An aspartate jutted from a loop of the target, offering its negative charge to a lysine on a nanobody. That target was the putative pre-16S rRNA nuclease from Hahella chejuensis. Every structure and outcome here came from computation, with no affinity measured.

The target sequence was: MATVVGFDFGLKRFGAAVGQSVSMTASPLKEIPAQDGIPRWEAIEALLEEWKPALVIVGEPLNMDGSVSEMALRARKFARRLHGRYNLRVEMADERLTSSEAKSMVRERYGQRDFGRFAVDSIAAVFIVESWLEAHADNLDAFLHPPRKQGKSNDIID

The starting nanobody, our first lead, was: QVQLVESGGGLVQPGGSLRLSCVASGFTFSTFTMNWFRQAPGKEREFVAGVSSALGYTYYADSVKGRFTVSRDDAKNTVYLQMNSLKPEDTGVYYCKRTKNRFNPPLWGQGTQVTVSS

Folding the sequences together gives this model.
């Protein structure tokens, strides 16, 4: 069993959620203030110290055709900073939605589960974590080990 | 057409090596975590190794740690499995898998046979 933390990357604020690998569910956390996609790192540190996650998940806002958007590149940069600062395993999760679709989906989940005191961005982070856990259910234990990069490069895109 | 095609399997003696390849087509390969699974006769398909999309982390089943190395080359839409120090218990059909996401179901290749015997 392991604790997982997820972020919904944003320019002005990040949504945050915490999940458990055994239950395959997540709960919203207080959002993290940001300025031009750079979060208050003190708030990130406090969250990580409280929950001590084995894994962090960051939403990747790909273009609708699946290609890497400018915002997805920024989300990946945030993920690399998390790894560099805290030696955490950080995985990306597909977050391809229009603003309208994202709000609709969050409203549907919000109406089914009582998240009433949390910002929409943190409810979106719940979706990110739960979707990632479902997608990796058949090999989840493999992600609970310390991070290891392939031997040729930190960047596979070559 | 969306597909995964494995190659590189074969017959090898214990202690030998094989390198498997999986070539992907029809989708944006670089954004998916890619996994290798294997299935021995009469057994369920089991995870072997995987490599994440953005940060390139590698993952291994305990049974193959230290012997197998997974890697990817996004420019060639290819994921590799280098298998060293092969044992008879590594025998099986090896499958490449693209992990599901919100818009795409999981995708499996057709598999490549690996046989380790004297």

Residues were numbered sequentially along each chain, without an antibody numbering scheme.

With Y57R in CDR2, the current lead was predicted to remain the better binder. The nanobody's Tyr57 had hydrogen-bonded to target His83 and rested against Arg89, Val90, Pro147 and Lys149. The arginine design could not be placed reliably, perhaps because it brought positive charge to an already basic patch.

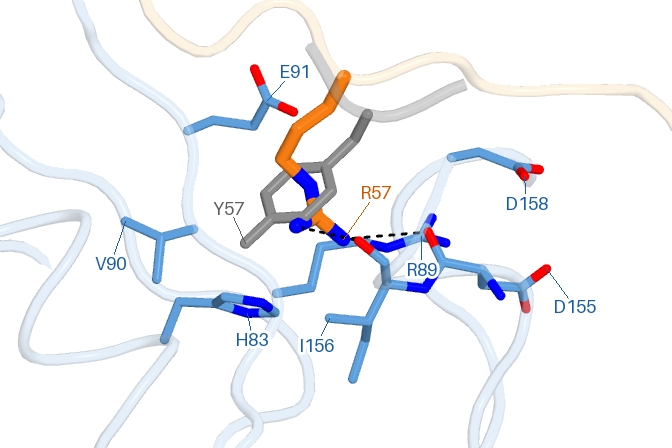
Y57R near target His83, Arg89 and Val90, with the old side chain gray, the new one orange and target residues blue. The close-ups each come from a single predicted structure, whose polar contacts are dashed; the text goes by what most predictions agree on, which may be fewer bonds.

For F103E in CDR3, the predicted verdict was impaired binding. Phe103 had lain against target Met64 and Arg96, whereas glutamate found no lasting partner. The nanobody shifted, and its Asn101 lost hold of target Asp94, whose charge may have disfavored another acid nearby.

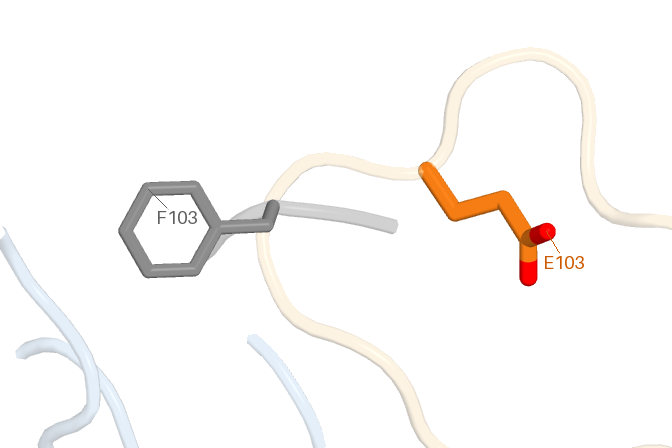
F103E, with the old binder laid onto the new pose and no target residue close enough to draw.

The bottom line on F103I was essentially unchanged predicted binding. Isoleucine kept the contact with target Arg96 while giving up Met64, suggesting that an aromatic ring was dispensable here.

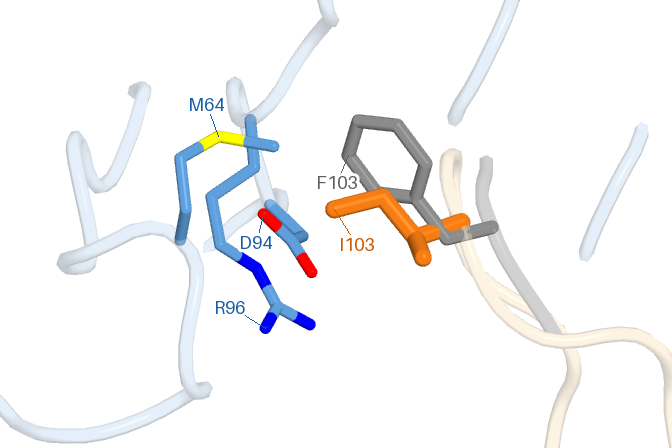
F103I beside target Met64, Asp94 and Arg96.

With F103Y, the design was expected to match the current lead as a binder. In a shifted pose, tyrosine traded target Met64 for Asp94 and hydrogen-bonded to the backbone of Arg96. The extra bond brought no net gain, so Phe103 stayed.

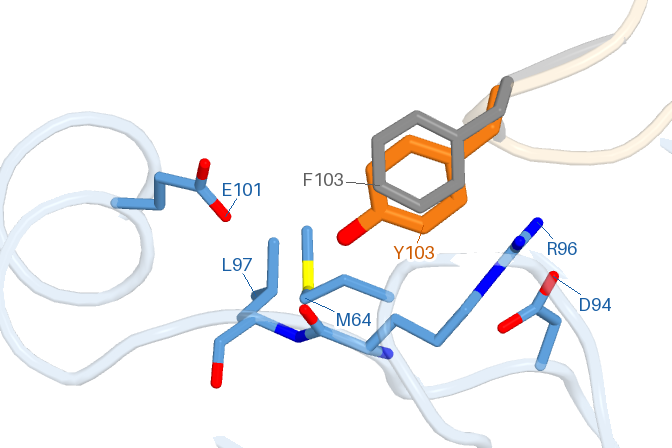
F103Y near target Met64, Asp94 and Arg96.

When Y57M was introduced in CDR2, the computed verdict was improved binding. Methionine gave up tyrosine's hydrogen bond and its other partners, but still touched target His83 and reached Asp155. A flexible, uncharged chain may have let the nanobody settle into its new pose. This design became the current lead.

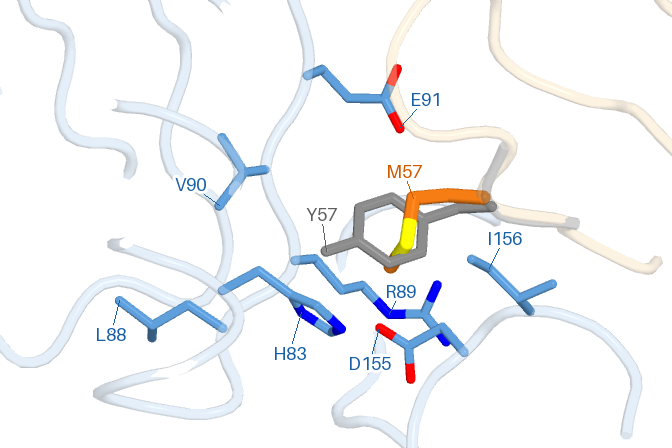
Y57M among target His83, Arg89, Val90 and Asp155.

S52K, also in CDR2, came down to much poorer predicted binding. Ser52 had only grazed target Glu91. Lysine might have paired with that acid, yet no dependable pose emerged, and I suspect the long chain lacked room.

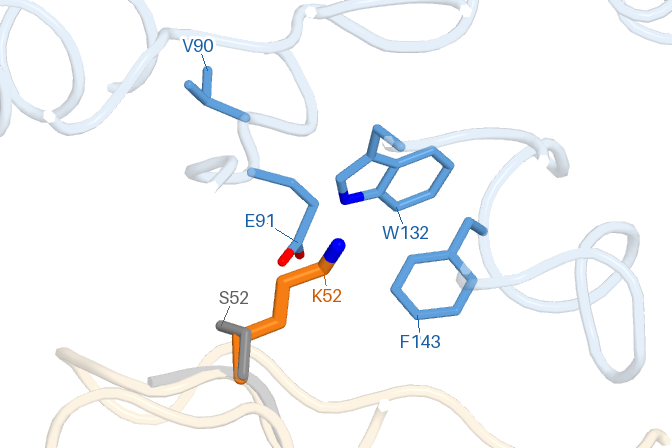
S52K laid onto the earlier design's pose, near target Glu91, Trp132 and Phe143.

Against N35H in CDR1, the current lead was predicted to be by far the better binder. Asn35 had just brushed target Asn139, and histidine hydrogen-bonded to it. Elsewhere, however, the nanobody's Ala54 left target Met92, and its Lys65 approached the like charge of target Arg148. The rigid ring may have disturbed the wider fit.

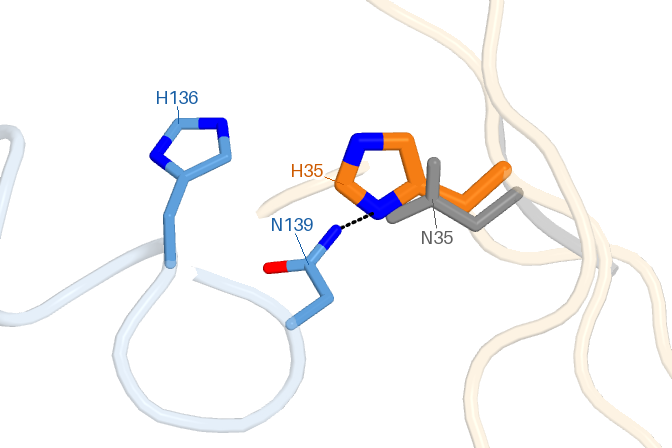
N35H beside target His136 and Asn139.

The modelled verdict on S53Y in CDR2 was stronger binding. Ser53 had had no stable partner. Tyrosine lay against target Glu60 and Met92, hydrogen-bonding to Glu60 and the backbone of Asp94. The pose shifted, bringing the nanobody's Leu55 onto Met92 as well. A large ring with a polar tip seemed to suit these partly greasy, partly acidic strands, and the substitution joined Y57M in the current lead.

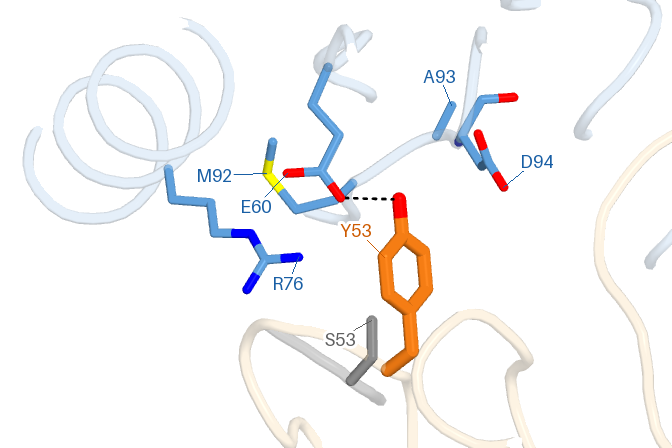
S53Y against target Glu60, Met92 and Asp94.

The upshot of N35L in CDR1 was little change in predicted binding. Asn35 by now hydrogen-bonded to target Asn139, and leucine simply leaned on that residue. Its similar size apparently sufficed without the bond, but the current lead kept asparagine.

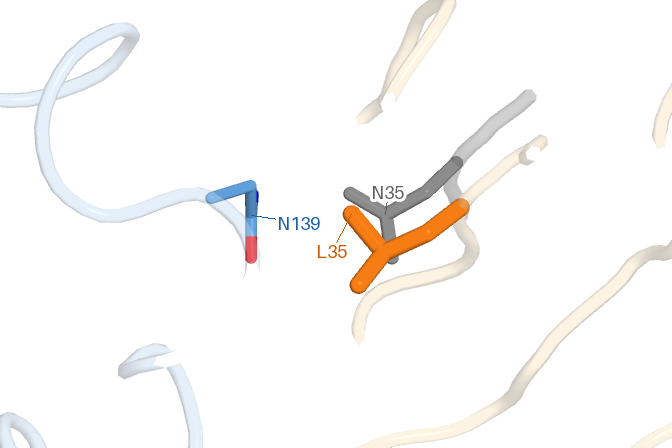
N35L next to target Asn139.

With K97L in CDR3, the current lead was expected to bind far better than the new design. Lys97 had formed a salt bridge with target Asp138, the loop aspartate I began with, and leucine made no lasting contact. A new bridge from the nanobody's Arg102 to target Glu130 did not compensate, suggesting that the original pair was an anchor.

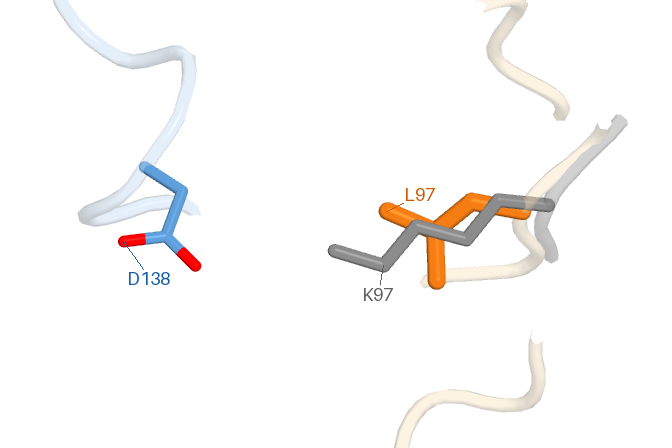
K97L opposite target Asp138.

For N101H in CDR3, the computed verdict was no real change in binding. Asn101 had hydrogen-bonded to the backbone of target Asp94, while histidine rested against that residue. As the pose moved, the nanobody's Lys100 switched its salt bridge from Asp94 to target Glu134, possibly an even exchange.

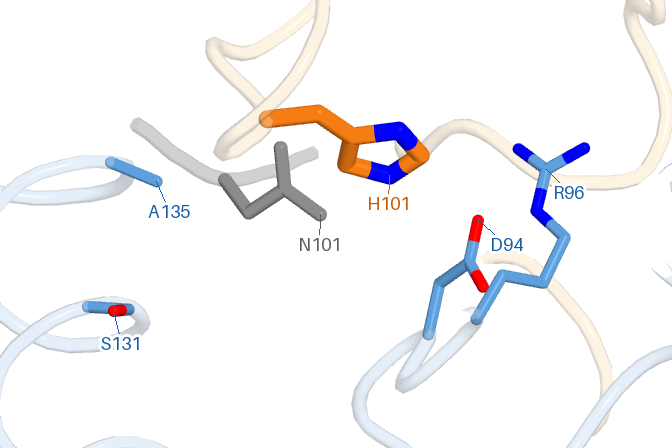
N101H near target Asp94, Arg96 and Ala135.

The bottom line on S52H in CDR2 was sharply poorer predicted binding. Histidine kept the hydrogen bond that Ser52 now made to target Glu91, and added packing and a bond to the backbone of Met92. But the nanobody's Ala54 lost target Arg76, and contacts slipped in both other CDRs. As with lysine, the likely trouble was bulk.

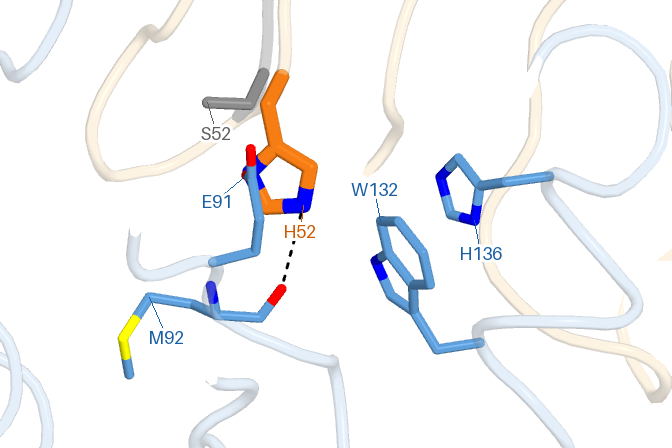
S52H beside target Glu91 and Met92.

With T31S in CDR1, the current lead was predicted to be roughly matched as a binder. Thr31 had touched target Leu62 and Gly66, while serine, a methyl group smaller, merely skimmed Asp94. That packing seemed to contribute little, though threonine stayed.

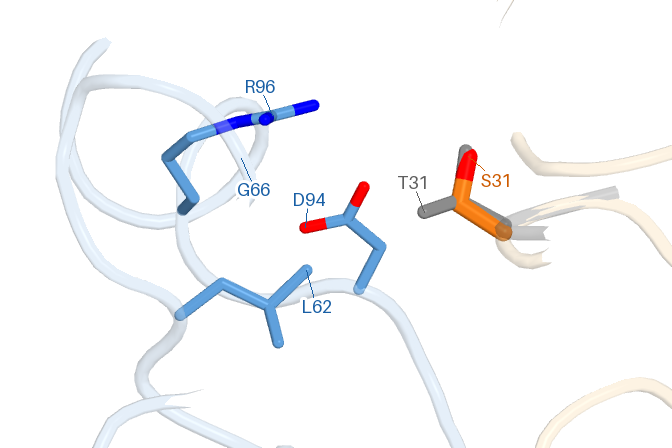
T31S near target Leu62, Gly66 and Asp94.

When N101S was introduced in CDR3, the verdict was about the same modelled binding. Serine lost the bond to the backbone of target Asp94 and only brushed Asp94 and Arg96. In the shifted pose, the nanobody's Arg102 and Phe103 gained packing, perhaps offsetting the losses. Asn101 was retained.

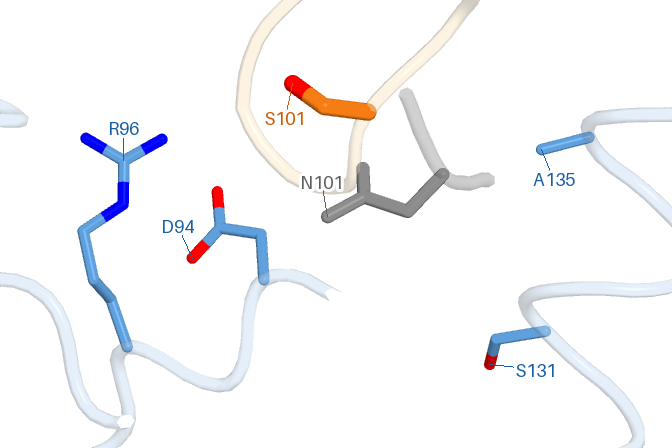
N101S near target Asp94 and Arg96.

Y53N in CDR2 came down to weaker predicted binding. Asparagine preserved the hydrogen bond to target Glu60, but lost tyrosine's packing on Glu60 and Met92 and its bond to the Asp94 backbone. The pose also shifted. Reaching Glu60 alone was apparently insufficient.

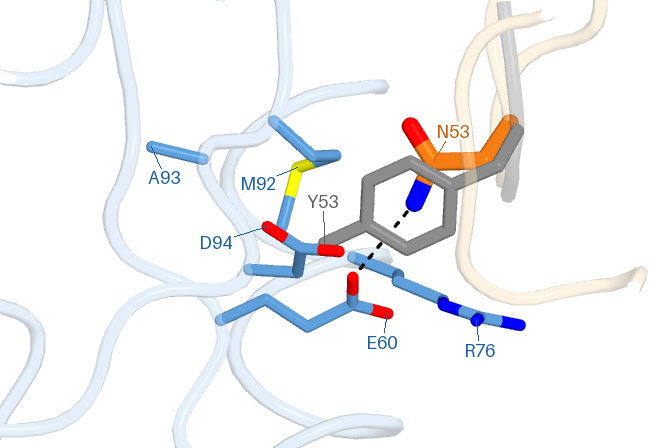
Y53N near target Glu60, Met92 and Asp94.

Against A54I in CDR2, the current lead was expected to be much the better binder. Isoleucine touched the same target residues as alanine, Arg76 and Met92. Yet the nanobody moved, breaking the bonds from its Asn35 to target Asn139 and its Ser52 to target Glu91. The branched chain probably acted as a wedge between helix and strand.

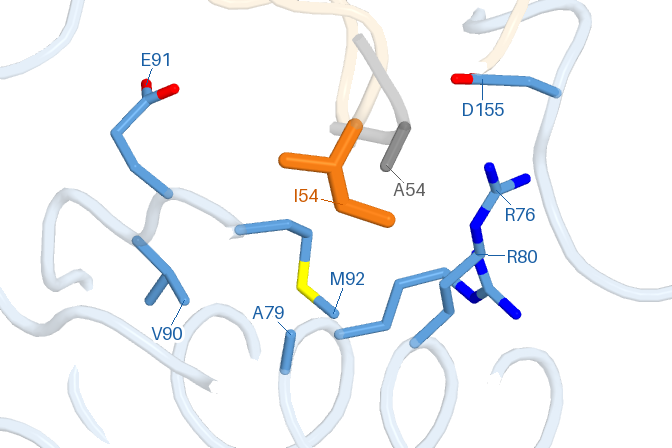
A54I near target Arg76 and Met92, with the old binder laid onto the new pose.

The predicted verdict on F103R in CDR3 was improved binding. Phe103 had by now settled against target Leu97, Met105 and Phe127, whereas arginine held no steady contact. The nanobody's Tyr53 gained packing on target Asp94, and its Thr99 lost a bond to target His136. These contacts did not explain the gain, although glutamate's earlier result hinted that charge mattered. The substitution was carried into the current lead.

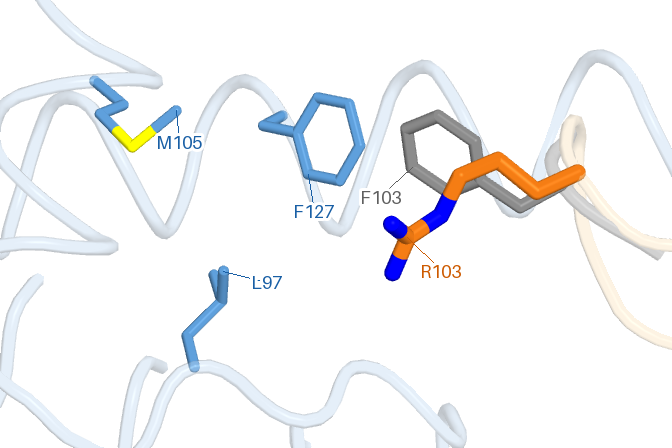
F103R near target Leu97, Met105 and Phe127.

The upshot of N101Y in CDR3 was poorer predicted binding. Tyrosine kept asparagine's bond to the backbone of target Asp94 and added packing, but the nanobody's Lys100 lost its salt bridge to that aspartate. With histidine, Lys100 had found another acid. Here it found none, which may account for the difference.

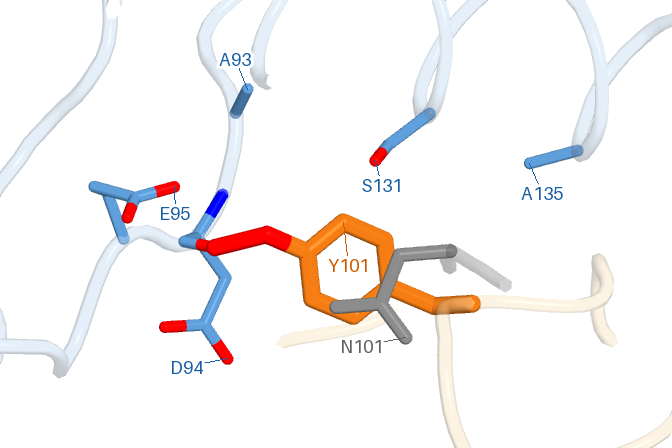
N101Y beside target Asp94, Glu95 and Ala135.

The best design therefore carried Y57M, S53Y and F103R. It had a confidently modelled interface and was predicted to bind far better than the starting nanobody.

Its sequence was: QVQLVESGGGLVQPGGSLRLSCVASGFTFSTFTMNWFRQAPGKEREFVAGVSYALGMTYYADSVKGRFTVSRDDAKNTVYLQMNSLKPEDTGVYYCKRTKNRRNPPLWGQGTQVTVSS

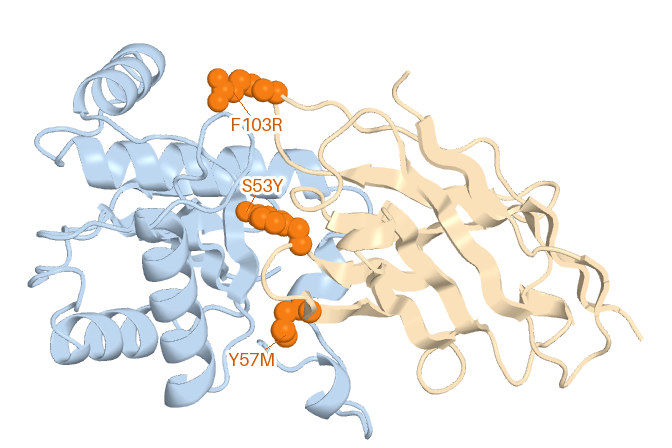
The whole final complex, with the target pale blue, the binder pale orange and the side chains differing from the start as orange spheres.

So what did this target want? The predictions favored a positive charge at nanobody position 97, facing target Asp138, and a tyrosine at 53 spanning target Glu60, Met92 and Asp94. Around that tyrosine they favored small residues, Ser52 by target Glu91 and Ala54 against target Arg76 and Met92, with flexible, neutral methionine at 57. The nanobody's Phe37, Phe47, Leu55 and Tyr59 supplied further packing, and its Lys100 and Arg102 paired with target Asp94 and Glu134, though none of these was varied.

Arginine was preferred at nanobody position 103 for uncertain reasons, while 31 tolerated serine, 35 leucine, and 101 serine or histidine. The predictions argued against bulk at 52 or 54, histidine at 35, arginine at 57, tyrosine at 101, glutamate at 103, and giving up either the ring at 53 or the charge at 97. Extra local contacts tended not to pay when they unsettled the neighbors.